# Side-chain swaps in a minibinder against a phloem protein 2-like target

The target is PHLOEM PROTEIN 2-LIKE A9-like, a plant protein from rosids. The site in question consists mostly of loops, with tryptophans at its center and charged residues and short stretches of strand around them.

Target sequence: MSSKKPHHEAEQEAVEWNAERTEATIKPGGLNIVWGSDPRYWHLPEKRSNDPVELVQVCWLEVTGSVEVKHGKKYQIGFKISLKADAFGWGGCPVFMMAKLGKKGKYTSRKMKPLDHLGKEAAEIPDEKVEILVPEQGENQLYFGLYEVWNGKWKGGLLIHHAFIREVK

The starting design is a helical minibinder of 63 residues: QPPEDLREELAQMAEALKDRAEDEDDEELRDVLEDVDDDDDDPRSLLERLRRALRRFFRRRIR

Predicted starting complex, target first:
Amino acid sequence: MSSKKPHHEAEQEAVEWNAERTEATIKPGGLNIVWGSDPRYWHLPEKRSNDPVELVQVCWLEVTGSVEVKHGKKYQIGFKISLKADAFGWGGCPVFMMAKLGKKGKYTSRKMKPLDHLGKEAAEIPDEKVEILVPEQGENQLYFGLYEVWNGKWKGGLLIHHAFIREVK
Amino acid sequence: QPPEDLREELAQMAEALKDRAEDEDDEELRDVLEDVDDDDDDPRSLLERLRRALRRFFRRRIR
Repeated sequence: MSSKKPHHEAEQEAVEWNAERTEATIKPGGLNIVWGSDPRYWHLPEKRSNDPVELVQVCWLEVTGSVEVKHGKKYQIGFKISLKADAFGWGGCPVFMMAKLGKKGKYTSRKMKPLDHLGKEAAEIPDEKVEILVPEQGENQLYFGLYEVWNGKWKGGLLIHHAFIREVK
Repeated sequence: QPPEDLREELAQMAEALKDRAEDEDDEELRDVLEDVDDDDDDPRSLLERLRRALRRFFRRRIR
């Protein structure tokens, strides 16, 4: 019974594609969240809620997801987030967007500007688009995530509304 | 309030890495995690070693 890991595992039903399959929206329940099942660190929304997931506090920030994408297309990867008034630890603490094609693929990594420029209104990050081109053949499972696991600073007060994967020209 | 205790930081990082060390068969991470489990007196030194191993782990997996 008590061998359960403290992480939240992504649930497939929280991934929603539009009719043309050009954009996926991934609600918090569809994300893997390290420490996500421990209420000291994260507050998960109710399953039927449109509420964001709340990061209470962590030093290990890792929020990931994956979706199957079309060969030969280019996708923008991002998250829609906001900061609570009492958010902390984001100054001088850049978060990384990381993505790969295939479970054994190599990561492409983009350093983001520190998130303390954000406010209470939800906004898409990163400001400078992160895009990945999916080859005509081969791996088409896109793995992506937000990472800050190196700094050792505790941080909190982040609200994650959803992740998105959006086809671009 | 952010935790001020280095032991709490070490515990969070070590637990986050356990599955990664097993699944990825990374001996360096496993060795540092075993030192944490032995409860040595110096959490700052353990954190420095863990961070170094972690940076090497991700360097191998980034283009």

Binder helix 1 lies across target Trp35, Trp60 and Trp154. Helix 3 covers target Val149 and Trp150, and the binder's tail pairs its backbone with target Tyr107. All structures and binding outcomes here are computed rather than measured. Each step is made on, and compared with, the parent sequence, meaning the best design so far.

## Step 1: E8R

Binder Glu8, in helix 1, rests against target Trp154. The E8R variant, set against the parent sequence, is predicted to be a stronger binder. Arg8 keeps the tryptophan contact and adds a hydrogen bond to target Gln57, although binder Pro2 and Pro3 lose their contacts. The new bond may explain the gain, along with arginine's general liking for aromatic rings. E8R is carried forward.

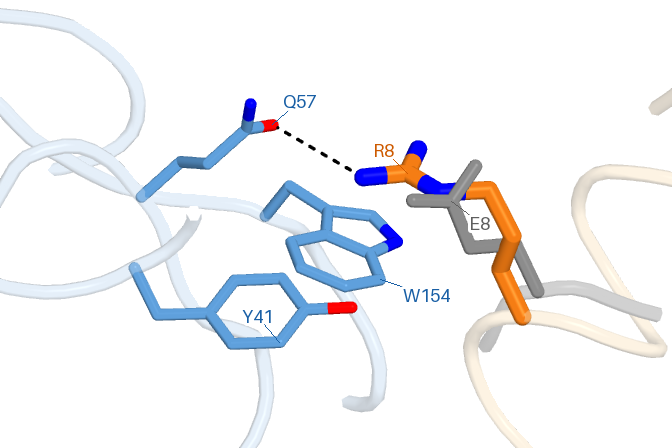
E8R, with the old side chain in gray, the new one in orange, and target Tyr41, Gln57 and Trp154 in blue. These views use one predicted model apiece and draw its polar contacts as dashes; a bond that most other predictions lack is treated as absent in the text.

## Step 2: R63Q

The binder's last residue, Arg63, makes a backbone-to-backbone hydrogen bond with target Tyr107. Relative to the parent sequence, R63Q seems to leave modelled complex formation unaffected. Gln63 keeps that bond and touches target Lys106, so the arginine's charge is probably dispensable. The swap is not kept.

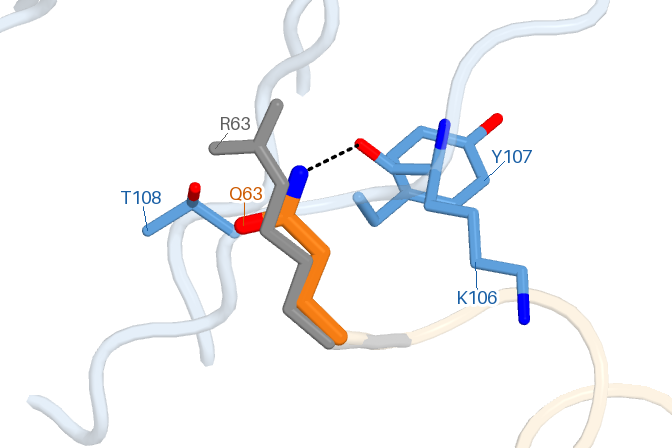
R63Q beside target Lys106, Tyr107 and Thr108.

## Step 3: R51L

Binder Arg51, in helix 3, only grazes target Asn151 and Gly152. Per the model, R51L probably lowers affinity a great deal. No reliable bound arrangement emerges, and the arginine's faint contacts do not explain so large a loss.

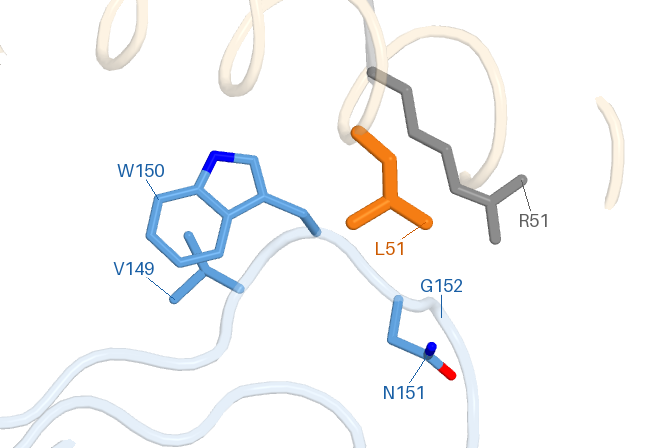
R51L near target Val149, Trp150, Asn151 and Gly152.

## Step 4: R55S

One turn along, binder Arg55 brushes target Trp150. As a result of R55S, predicted affinity decreases sharply. The variant cannot be placed with confidence. Serine has less reach and favors helices less than arginine, either of which might matter.

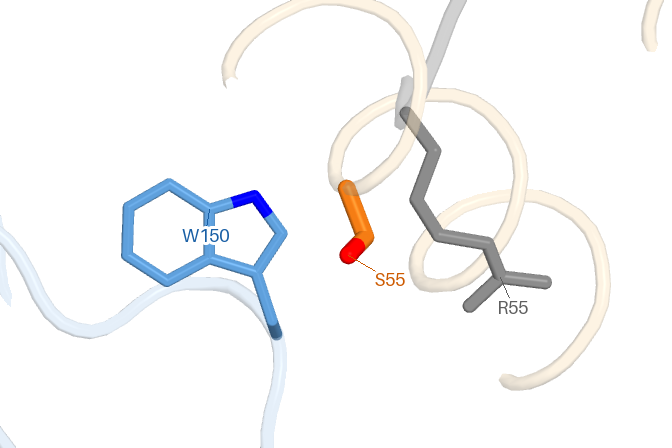
R55S next to target Trp150.

## Step 5: A16P

Binder Ala16, in helix 1, sits against target Trp60. The A16P variant is predicted to bind about as well as the parent sequence. Pro16 also reaches target Val34 and Trp35, while binder Met13 gains target Cys59 and binder Gln12 stops packing against Trp60. The added nonpolar contact may offset proline's usual cost in a helix. The parent sequence is unchanged.

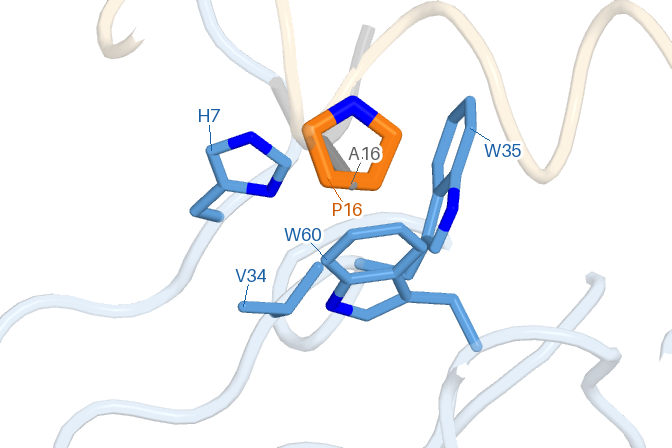
A16P among target His7, Val34, Trp35 and Trp60.

## Step 6: R20Q

Binder Arg20, in helix 1, forms a salt bridge with target Glu62. Relative to the parent sequence, R20Q seems to strongly disfavor modelled complex formation. No dependable pose is found. Neutral glutamine cannot replace the charge pair, which suggests that the bridge helps anchor the helix.

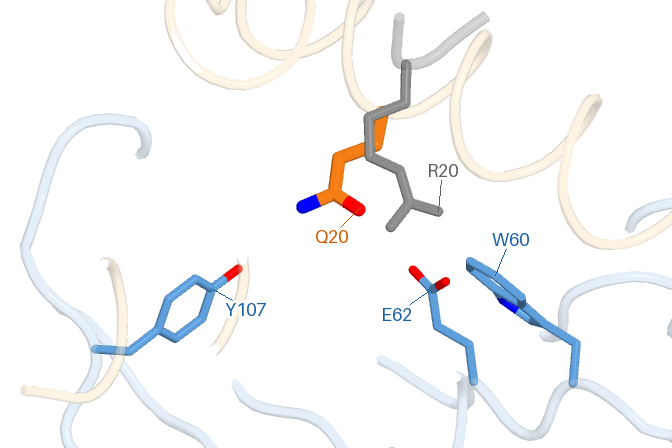
R20Q with target Trp60, Glu62 and Tyr107.

## Step 7: Q12H, D39A and R51L

Binder Gln12 nestles among target Trp35, Val58, Cys59, Trp60 and Trp154, hydrogen bonding to the backbone of Cys59 and Trp60. Binder Asp39 is in a loop without lasting target contact, and Arg51 skims target Asn151 and Gly152. Per the model, the combination probably lowers affinity severely.

His12 bonds to target Trp35 and touches Tyr41, but lacks the bonds to Cys59 and Trp60. Binder Leu51 and Arg55 engage target Trp150, while binder Arg8, Glu9 and Glu15 each lose a contact. A less well seated helix 1 is a plausible cause, though no swap can be singled out.

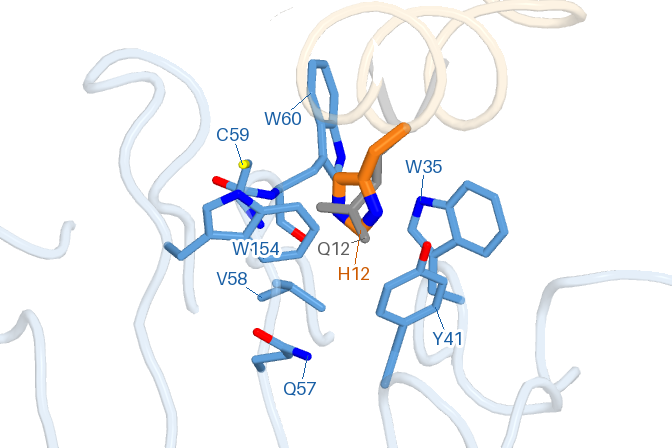
Q12H amid target Trp35, Tyr41, Cys59, Trp60 and Trp154.

## Step 8: R63Y

Binder Arg63 holds target Tyr107 through the main chain. With R63Y, predicted affinity decreases steeply, and the model settles on no clear complex. Since glutamine is tolerated here, the bulky ring is a likelier problem than the missing charge.

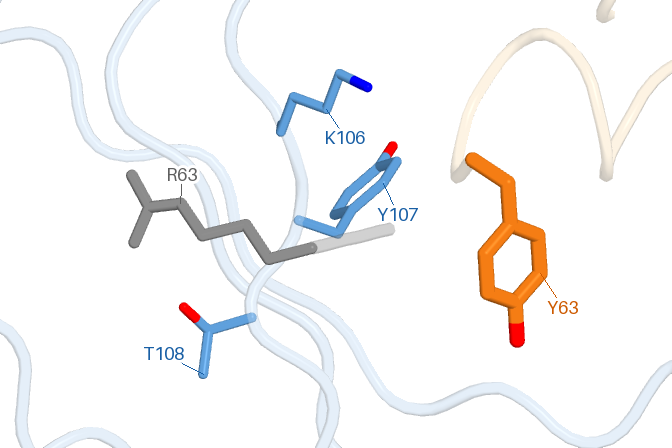
R63Y laid onto the earlier design's pose, by target Lys106, Tyr107 and Thr108.

## Step 9: R8E, I62V and R63V

Binder Arg8 contacts target Gln57 and Trp154. In the binder's tail, Ile62 leans on target Met98 and Ser109, and Arg63 pairs with target Tyr107. This variant, set against the parent sequence, is predicted to be a far weaker binder. Its placement is uncertain. Undoing E8R probably contributes, and the shorter tail side chains may add to the loss.

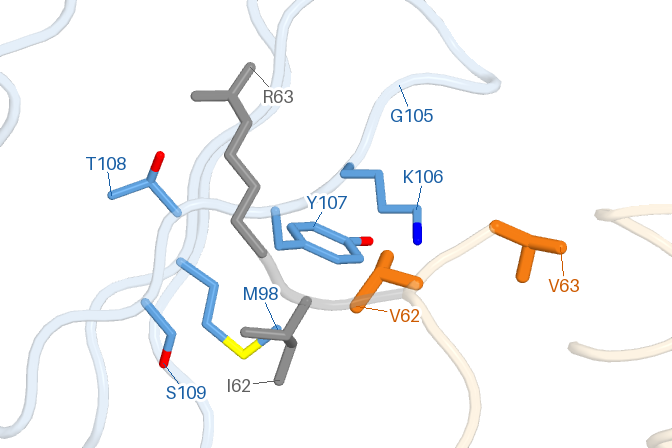
I62V and R63V laid onto the earlier design's pose, near target Met98, Tyr107 and Ser109.

## Step 10: L17W, R61E and R63Y

Binder Leu17 touches target Trp60, while binder Arg61 and Arg63 both pair with the backbone of target Tyr107. Relative to the parent sequence, these swaps seem to heavily disfavor modelled complex formation. There is no trustworthy pose to inspect. R63Y alone causes a large loss, so this says little about the other two.

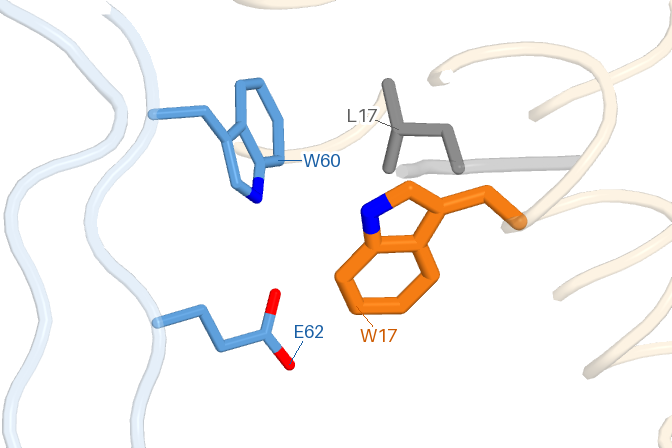
L17W beside target Trp60 and Glu62.

## Step 11: Q12H, A16P and R51L

Binder Gln12 bonds to the backbone of target Cys59 and Trp60, Ala16 meets target Trp60, and Arg51 lies just within reach of target Asn151 and Gly152. Per the model, this trio probably boosts affinity.

His12 now keeps the bonds to Cys59 and Trp60 while adding a side-chain bond to target Trp35 and contact with Tyr41. Pro16 fits against target Val34 and Trp60, and Leu51 against target Asn151. Binder Met13 gains target Cys59 and Gly152, and binder Arg55 bonds to the backbone of target Trp150. In exchange, binder Arg8 loses target Gln57 and binder Phe58 loses target Met98.

The effects evidently depend on context: alone, A16P is about neutral and R51L very costly. Proline may seat helix 1 so that histidine can both pack and hydrogen bond, but step 7 also differs by D39A, so the comparison is imperfect. All three swaps are carried forward.

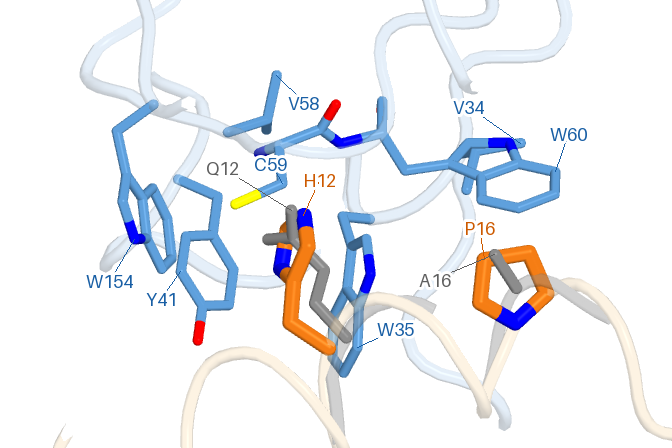
Q12H and A16P with target Val34, Trp35, Tyr41, Cys59 and Trp60.

## Step 12: M13F

Binder Met13 lies against target Cys59, Trp60 and Gly152. As a result of M13F, predicted affinity decreases greatly. No convincing complex forms, perhaps because a rigid ring cannot fit where flexible methionine does.

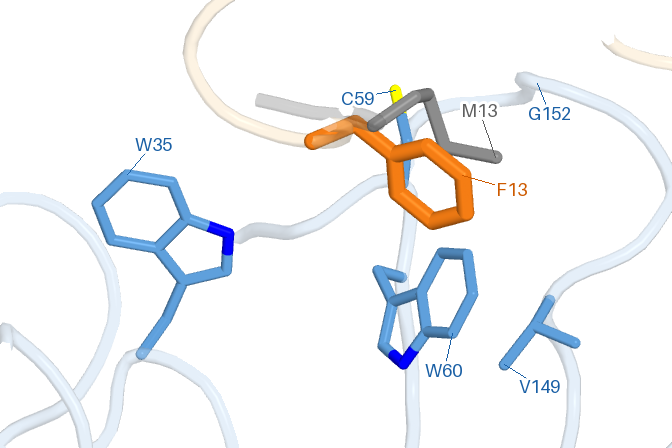
M13F laid onto the earlier design's pose, among target Cys59, Trp60 and Gly152.

## Step 13: D25G

Binder Asp25 sits in a loop and has no consistent contact with the target. The D25G variant is predicted to be a much weaker binder than the parent sequence, and its pose is unresolved. Contacts do not explain this, though glycine might loosen the loop after helix 1.

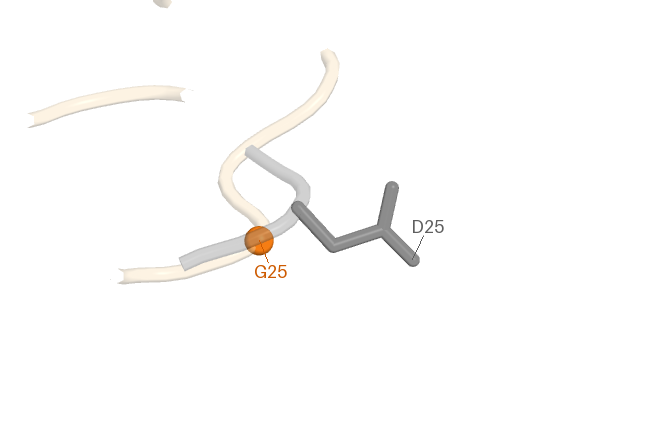
D25G laid onto the earlier design's pose, with no target residue close enough to draw.

## Step 14: P2T, D19E and R61Q

Binder Pro2 has no stable target contact, Asp19 forms a salt bridge with target Lys5, and Arg61 pairs with target Tyr107. Relative to the parent sequence, the swaps seem to strongly disfavor modelled complex formation.

Glu19 keeps the bridge, and Gln61 keeps the backbone bond while also resting on Tyr107. Elsewhere, binder Glu9, Glu15 and Ile62 lose target Gly152, Pro6 and Ser109, respectively. The longer acid may nudge helix 1, but its effect is not isolated.

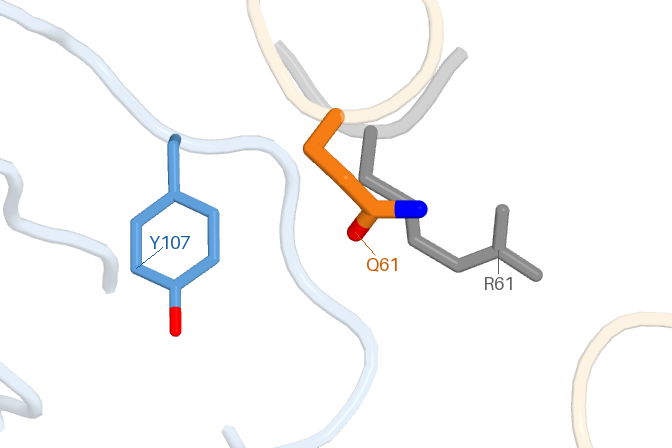
R61Q next to target Tyr107.

## Step 15: R8L, R55I and R63W

These binder arginines all touch the target: Arg8 at Trp154, Arg55 at Trp150, and Arg63 at Tyr107 and Thr108. Per the model, replacing them this way probably lowers affinity drastically. The binder finds no reliable position. Isoleucine cannot make Arg55's side-chain hydrogen bond, and position 63 again carries a large ring, so there are several possible causes.

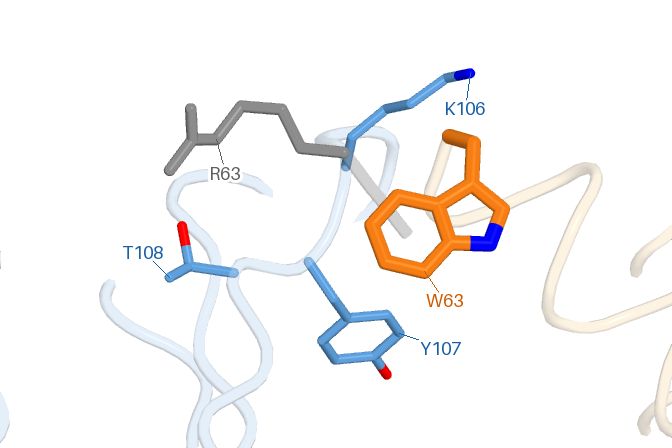
R63W laid onto the earlier design's pose, by target Lys106, Tyr107 and Thr108.

## Step 16: R61Q

Binder Arg61, at the end of helix 3, bonds backbone to backbone with target Tyr107. With R61Q alone, predicted affinity roughly holds. Gln61 makes the same bond, which presumably needs little from the side chain. That points to P2T, D19E or the combination as the trouble in step 14. The parent sequence keeps Arg61.

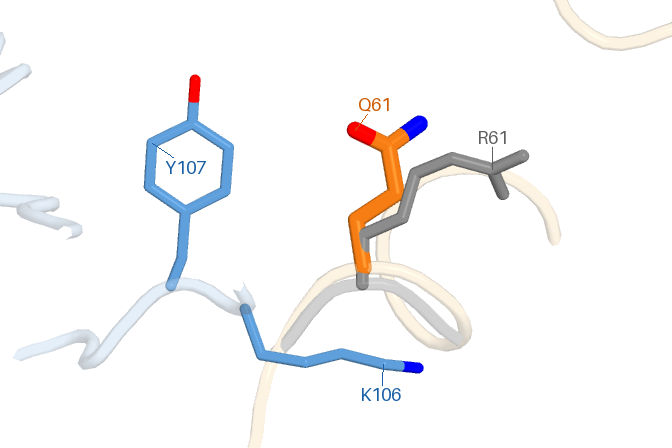
R61Q beside target Lys106 and Tyr107.

## Step 17: M13I, D19E and F58Y

Binder Met13 touches target Cys59, Trp60 and Gly152, and Asp19 pairs with target Lys5. Binder Phe58 sits among target Trp60, Tyr147, Val149 and Trp150. This variant, set against the parent sequence, is predicted to be a far weaker binder.

The binder shifts on the target. Ile13 now meets target Phe96 and Trp150, Glu19 has no salt bridge, and Tyr58 bonds to the backbone of target Gly152. The branched isoleucine or the added hydroxyl may fit the original arrangement poorly, though the three swaps cannot be separated.

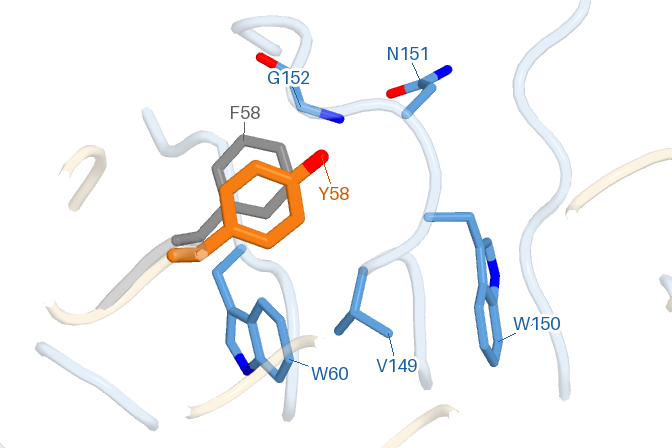
F58Y with the old binder laid onto the new pose, near target Trp60, Val149, Trp150 and Gly152.

## Step 18: R8M, L54M and R63W

Binder Arg8 rests on target Trp154, Leu54 contacts target Trp60, Val149 and Trp150, and Arg63 bonds to target Tyr107 and Thr108. Relative to the parent sequence, these swaps seem to greatly disfavor modelled complex formation.

Both methionines keep their predecessors' partners, but Trp63 leaves the hydrogen bonds behind to lie against target Phe96 and Trp150. Binder Glu9, Met13 and Leu51 also lose contacts around target Asn151 and Gly152. The displaced tail is a reasonable suspect, without clearing the methionines.

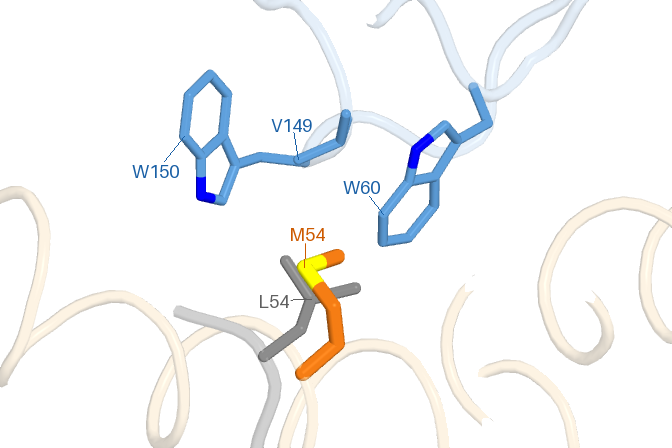
L54M against target Trp60, Val149 and Trp150.

## The resulting design

The best design comes from step 11 and carries E8R, Q12H, A16P and R51L. It is predicted to bind far better than the start, and its interface is modelled with confidence.

Final sequence: QPPEDLRRELAHMAEPLKDRAEDEDDEELRDVLEDVDDDDDDPRSLLERLLRALRRFFRRRIR

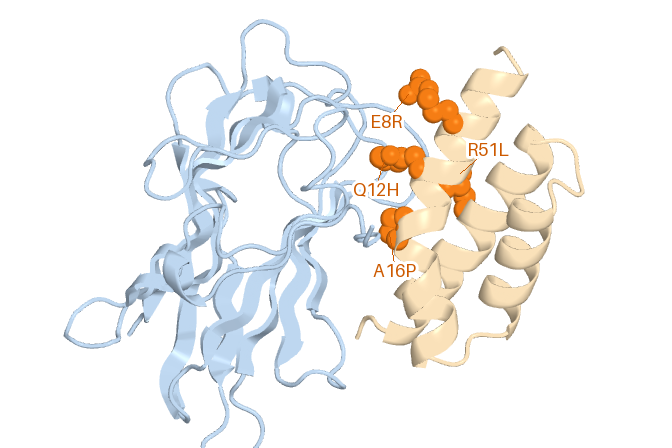
The whole final complex, with the target in pale blue, the binder in pale orange, and side chains that differ from the start as orange spheres.

## What this target wants from a binder

The predictions favor a helix 1 fitted closely to the target's tryptophans. That means arginine at binder position 8 against Trp154, flexible methionine at 13 and leucine at 17 against Trp60, and a residue at 12 that packs by Trp35 while bonding to the backbone of Cys59 and Trp60. Binder His12, Pro16 and Leu51 are favored as a set. Binder Arg20 and Asp19 complement target Glu62 and Lys5, with the clearer evidence for Arg20.

On helix 3, the favored design keeps nonpolar Leu54 and Phe58 over target Trp60, Val149 and Trp150, with binder Arg55 reaching the Trp150 backbone. The tail holds target Tyr107 through its main chain, and glutamine is tolerated at either binder position 61 or 63.

The predictions argue against aromatic residues at binder positions 13 and 63, serine at 55, glutamine at 20, glycine at 25, and R51L on its own.